# A helical minibinder for a Nocardia DUF4254 protein

How does a small protein cover a surface that is partly greasy and partly charged? The target, a DUF4254 domain-containing protein from Nocardia, presents a mostly helical site where leucines, alanines and aromatic rings lie alongside histidines and charged side chains. Burying nonpolar surface is generally favorable, but polar groups stripped of water need new partners.

Every structure and binding outcome here comes from computational prediction, and none has been measured.

Target sequence: MPNHPLPEKHRLLHACRTEMYTDHPMLRLAYQLTALHERRLCSARDTLDGRMAIDDLDAERRRHIRAIDSWVIGQLPPAPGSARMHTETLGAIVDRLARYTADAYAALAGATDDLGDAWERLAELAIGYDDLAAELDTGRRRLPGAP

Starting binder sequence: GGKLARKVLKSIARKQAVVQEFKDFIDGLGEAGKDLSDKMTDILKSLDKLVKIAKENAENDKIVAKVKKAIDDLMLEAFLIFLDGEVVDRASKQ

The binder meets the site mainly through helix 3, with helix 1 alongside. Each round makes one mutation in the parent, the best design so far, and compares the two.

## Along the contact face of helix 3

Round 1. What does binder Asp72 to Tyr do to affinity for the target?

Result: It lowers predicted affinity. Asp72 forms a salt bridge with target Arg17 and rests against target Tyr105, to which its backbone hydrogen-bonds. Tyrosine removes the charge and adds bulk. Either could matter, but the variant has no reliable modelled position from which to judge.

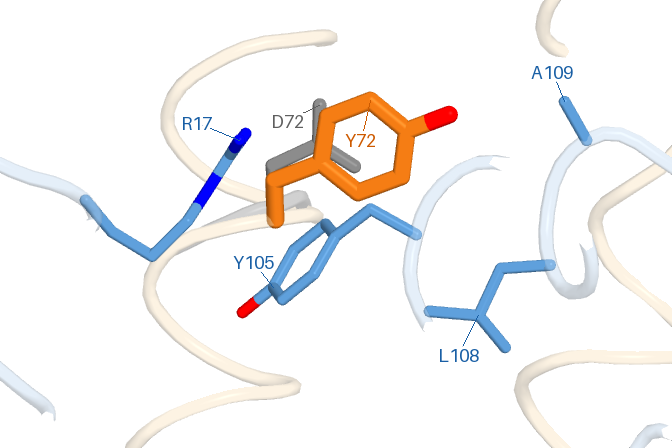
Binder Asp72 to Tyr near target Arg17, Tyr105, Leu108 and Ala109, with the old side chain gray, the new one orange and target residues blue. Throughout, dashed lines are the polar contacts of just the one model drawn; a bond that most other predictions lack is treated as absent in the text.

Round 2. Where does binder Asp84 to His belong: stronger binder, weaker binder, or no change?

Result: A much weaker binder, by prediction. Asp84 hydrogen-bonds to target His10, while the variant cannot be placed with confidence. A second histidine may be a poor substitute for a compact, negatively charged acceptor.

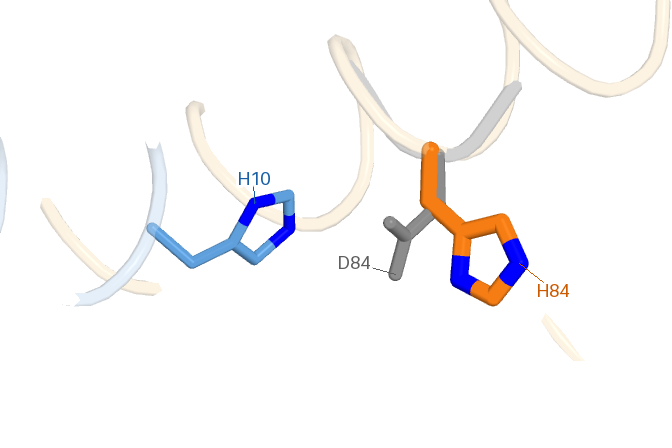
Binder Asp84 to His beside target His10, with the variant laid onto the parent's pose.

Round 3. Which direction does binding move with binder Leu76 to Tyr?

Result: Downward, in the prediction. Leu76 nestles against target Leu13, His14 and Arg17, and its backbone hydrogen-bonds to target Tyr105. The variant's contacts are uncertain, but tyrosine may be too long for this space.

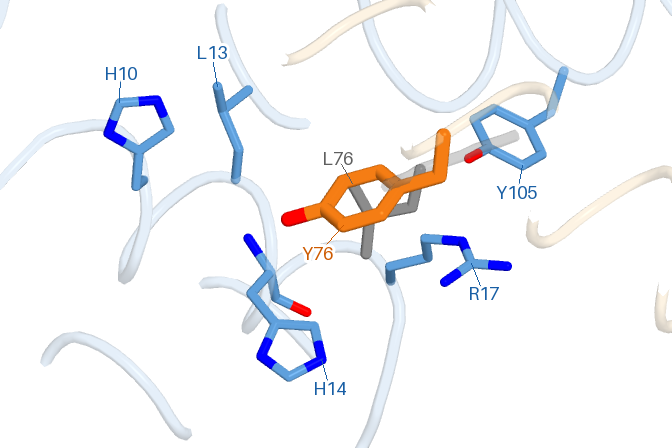
Binder Leu76 to Tyr among target His10, Leu13, His14, Arg17 and Tyr105.

Round 4. What does binder Asp72 to Ile do to affinity?

Result: It lowers computed affinity. Isoleucine cannot pair with target Arg17 as aspartate does, and no dependable complex emerges. Together with the tyrosine result, this suggests that a small polar or acidic residue suits the position.

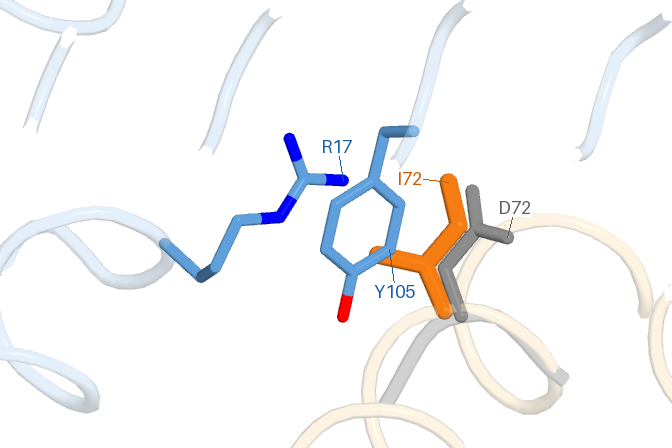
Binder Asp72 to Ile, overlaid on the parent's pose near target Arg17 and Tyr105.

Round 5. Does binder Leu80 to Tyr give a stronger binder, a weaker binder, or no change?

Result: A far weaker predicted binder. Leu80 lies against target His10 and Leu13, with a hydrogen bond from its backbone to that histidine. The variant's placement is unresolved, so crowding by the ring is only an inference.

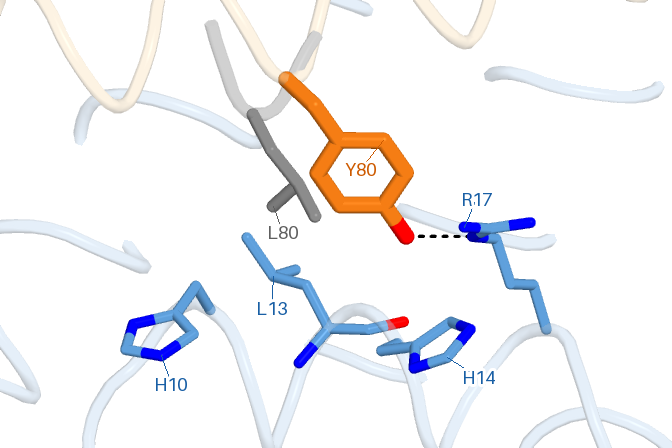
Binder Leu80 to Tyr near target His10, Leu13, His14 and Arg17.

Round 6. Which way does binding move with binder Phe79 to Tyr?

Result: Sharply downward, as modelled. Phe79 sits in a nonpolar pocket formed by target Leu13, Trp119, Leu122 and Ala123. Tyrosine adds only a hydroxyl, yet the variant finds no convincing fit. Burying that group without a partner is a plausible cost.

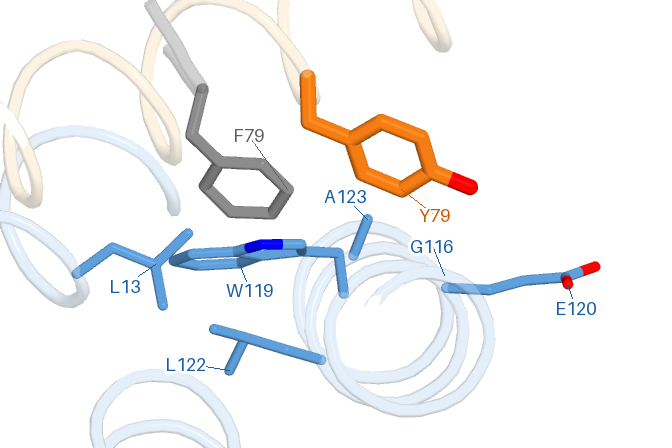
Binder Phe79 to Tyr among target Leu13, Trp119, Leu122 and Ala123.

Round 7. What does binder Asp84 to Asn do to affinity?

Result: It greatly lowers predicted affinity. Asparagine is about the size of aspartate and could in principle still hydrogen-bond to target His10, but the complex becomes uncertain. Both replacements at this position remove a negative charge, which suggests that the charge matters.

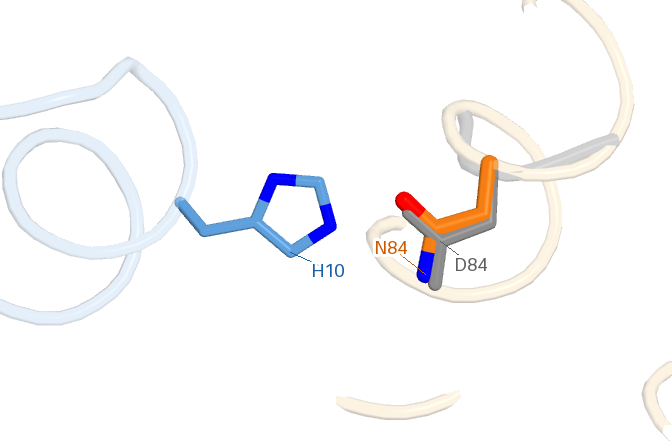
Binder Asp84 to Asn, overlaid on the parent's pose beside target His10.

Round 8. Which bin fits binder Leu76 to His: stronger, weaker, or no change?

Result: No meaningful change is predicted, and the parent stays. His76 keeps contact with target His14 and Arg17 and hydrogen-bonds to Tyr105, but leaves Leu13. Binder Asp72 loses its hold on target Arg17 and Tyr105. Meanwhile, binder Arg14 gains a hydrogen bond to the backbone of target Thr112, and binder Val87 and Arg90 reach target Ile127. These gains and losses may cancel, with histidine's smaller ring fitting more easily than tyrosine's.

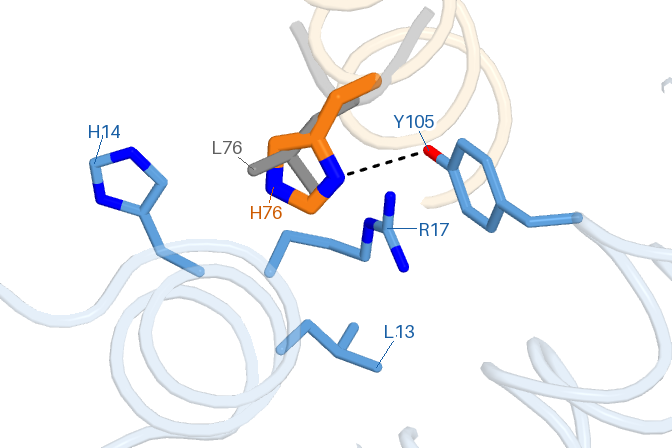
Binder Leu76 to His near target Leu13, His14, Arg17 and Tyr105.

## Around target Ala123 and Ile127

Round 9. Which direction does binding take with binder Leu83 to Tyr?

Result: Steeply downward, by prediction. Leu83 fits among target Lys9, Ala123 and Ile127. The variant yields no trustworthy arrangement, perhaps because a long, rigid side chain overfills that space.

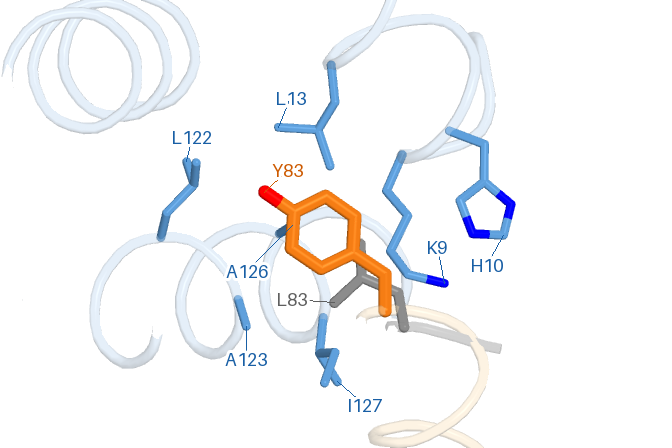
Binder Leu83 to Tyr with nearby target residues, including Lys9, Ala123 and Ile127.

Round 10. What does binder Leu80 to Phe do to affinity?

Result: It lowers modelled affinity a great deal. Leucine's fit against target His10 and Leu13 gives way to an uncertain complex. Since phenylalanine fares like tyrosine, the ring's size or shape is a likelier problem than the hydroxyl.

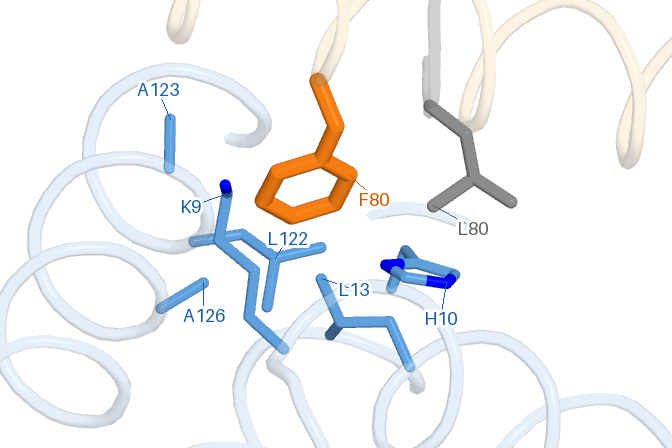
Binder Leu80 to Phe with nearby target residues, including Lys9, His10 and Leu13.

Round 11. Is binding stronger, weaker, or unchanged with binder Leu83 to Asn?

Result: Much weaker, as computed. Asparagine is close to leucine in size, but its polar amide is probably a poor cover for target Ala123 and Ile127. The variant's own contacts cannot be assigned reliably.

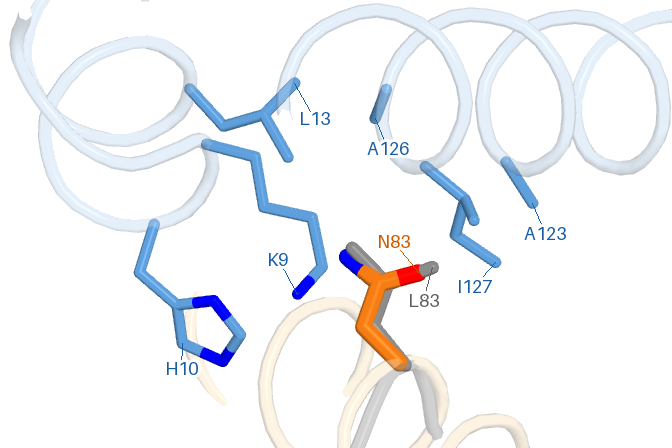
Binder Leu83 to Asn, overlaid on the parent's pose near target Lys9, Ala123 and Ile127.

Round 12. Which direction does binding move with binder Glu86 to Lys?

Result: Strongly upward in the prediction, and this variant becomes the parent. Glu86 leans on target Ile127. Lys86 keeps that contact and adds a salt bridge to target Glu120, so reversing the charge probably suits this acidic neighbor. The bridge from binder Asp72 to target Arg17 disappears, which suggests that it is not indispensable.

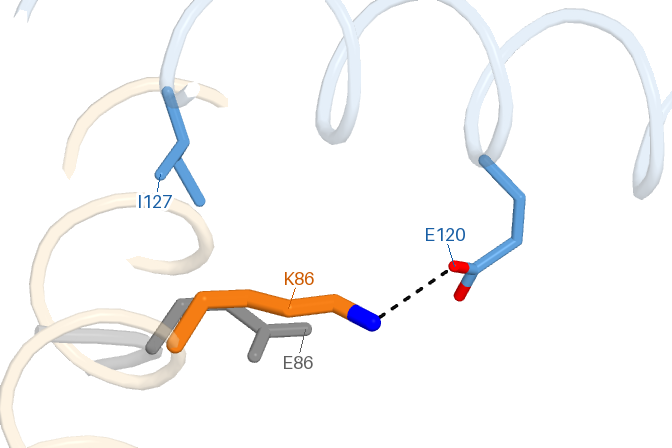
Binder Glu86 to Lys near target Glu120 and Ile127.

Round 13. What does binder Phe79 to Val do to the new parent's affinity?

Result: It sharply lowers predicted affinity. Phenylalanine reaches target Leu13, Trp119, Leu122 and Ala123, whereas valine retains only Trp119. Binder Val18 and Phe82 gain contact with that tryptophan, and binder Leu83 with target Leu13, but binder Leu83 and Lys86 both leave target Ile127. The rearrangement apparently cannot make up for an underfilled pocket.

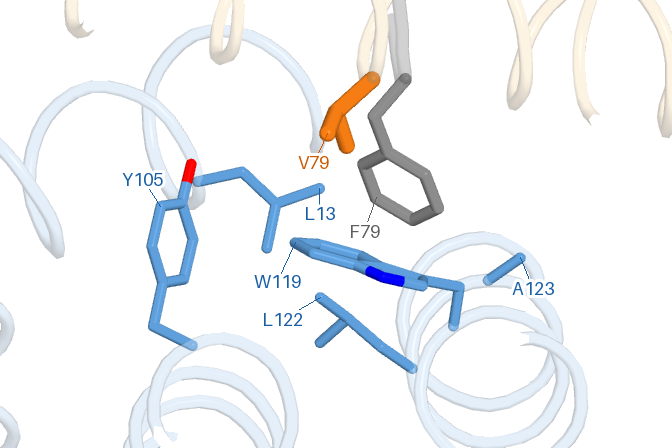
Binder Phe79 to Val among target Leu13, Tyr105, Trp119, Leu122 and Ala123.

## The margins and the core

Round 14. Where does binder Ile71 to Leu belong: stronger binder, weaker binder, or no change?

Result: A stronger predicted binder, so Leu71 joins Lys86 in the parent. Neither isoleucine nor leucine touches the target consistently here. Elsewhere, binder Val18 meets target Trp119, binder Met75 meets target Tyr105, and binder Asp72 regains its bridge to target Arg17. The different branching may adjust how the binder's helices sit, although no direct contact explains the gain.

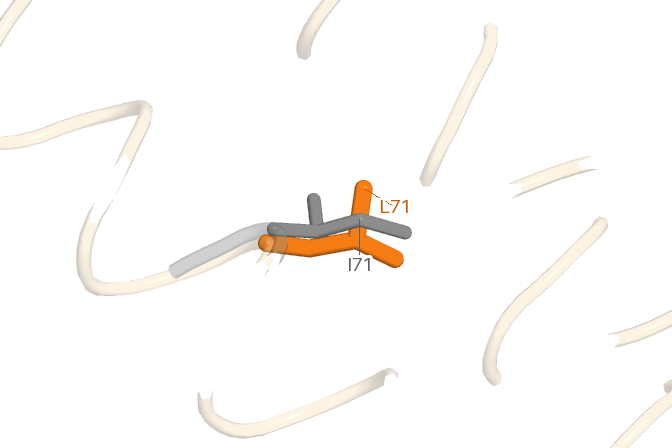
Binder Ile71 to Leu, with no target residue close enough to be drawn.

Round 15. Which way does binding move with binder Arg90 to Pro?

Result: Downward, as modelled. Arg90 forms a salt bridge with target Asp131, whereas proline makes no lasting contact. Proline also lacks the backbone hydrogen that helices use for bonding, so it may loosen the end of helix 3.

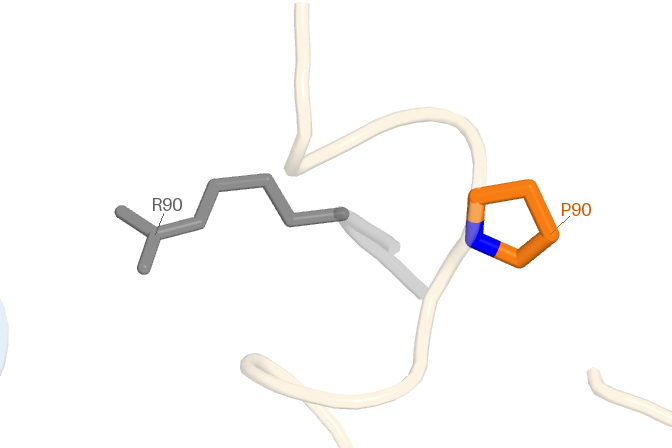
Binder Arg90 to Pro, with the parent laid onto the variant's pose and no target residue near enough to draw.

Round 16. What does binder Ser11 to Tyr, on helix 1, do to affinity?

Result: It lowers computed affinity. Ser11 only grazes target Leu108 and Ala109. Tyrosine settles against Ala109, and binder Arg14 gains a hydrogen bond to the backbone of target Ala107. However, binder Val18 leaves target Trp119, and the backbone of binder Asp72 loses its bond to target Tyr105. Extra bulk at the edge may displace more useful contacts.

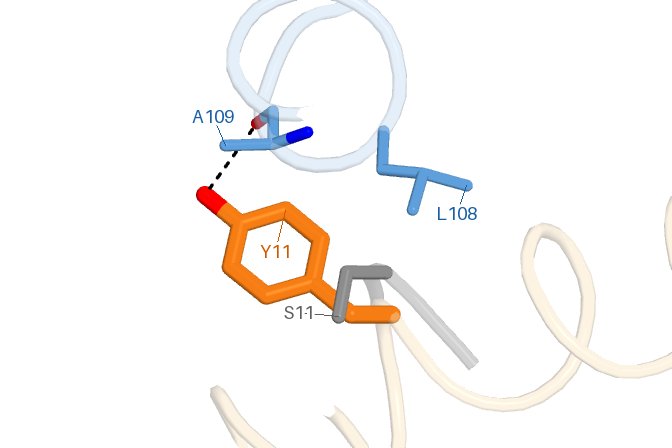
Binder Ser11 to Tyr beside target Leu108 and Ala109.

Round 17. Does binder Leu83 to Lys give a stronger binder, a weaker binder, or no change?

Result: A far weaker binder is predicted, with no dependable placement. Lysine would bring a positive charge close to target Lys9 and onto nonpolar Ala123 and Ile127. Taken with tyrosine and asparagine, it suggests that this position needs a nonpolar side chain of moderate size.

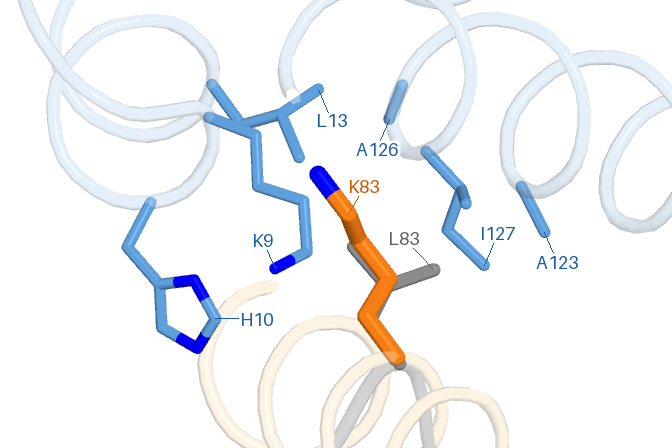
Binder Leu83 to Lys, overlaid on the parent's pose near target Lys9, Ala123 and Ile127.

## The whole interface

The best design in the series carries Glu86 to Lys and Ile71 to Leu, and its predicted binding is far better than that of the starting design.

Final binder sequence: GGKLARKVLKSIARKQAVVQEFKDFIDGLGEAGKDLSDKMTDILKSLDKLVKIAKENAENDKIVAKVKKALDDLMLEAFLIFLDGKVVDRASKQ

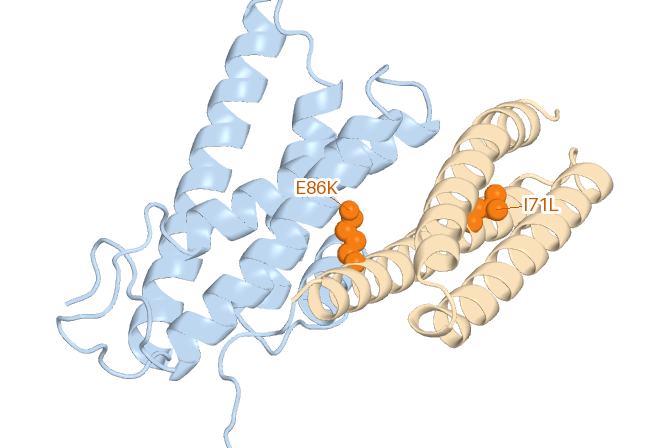
The final complex, with the target pale blue, the binder pale orange and the changed side chains, Leu71 and Lys86, as orange spheres.

The predictions favor a closely fitted nonpolar core on helix 3. Binder Phe79 fills the pocket beside target Trp119, Leu80 covers target His10 and Leu13, and Leu83 covers target Ala123 and Ile127. Binder position 76 accepts leucine or histidine. In the confidently modelled final complex, binder Val18, Phe22 and Met75 also gather around target Trp119, and binder Arg14 and Lys15 lie against target Leu108, though these supporting positions are not varied here.

Around that core, the predictions favor complementary polar partners: binder Asp72 with target Arg17, Asp84 with target His10, Lys86 with target Glu120, and Arg90 with target Asp131. Away from direct contact, leucine is preferred to isoleucine at binder position 71.

The binder changes to avoid most, by prediction, are aromatic rings at 80, a hydroxyl or a much smaller side chain at 79, bulky or polar residues at 83, and loss of the acid at 84. Smaller predicted penalties follow tyrosine at 11, 72 or 76, isoleucine at 72, and proline at 90.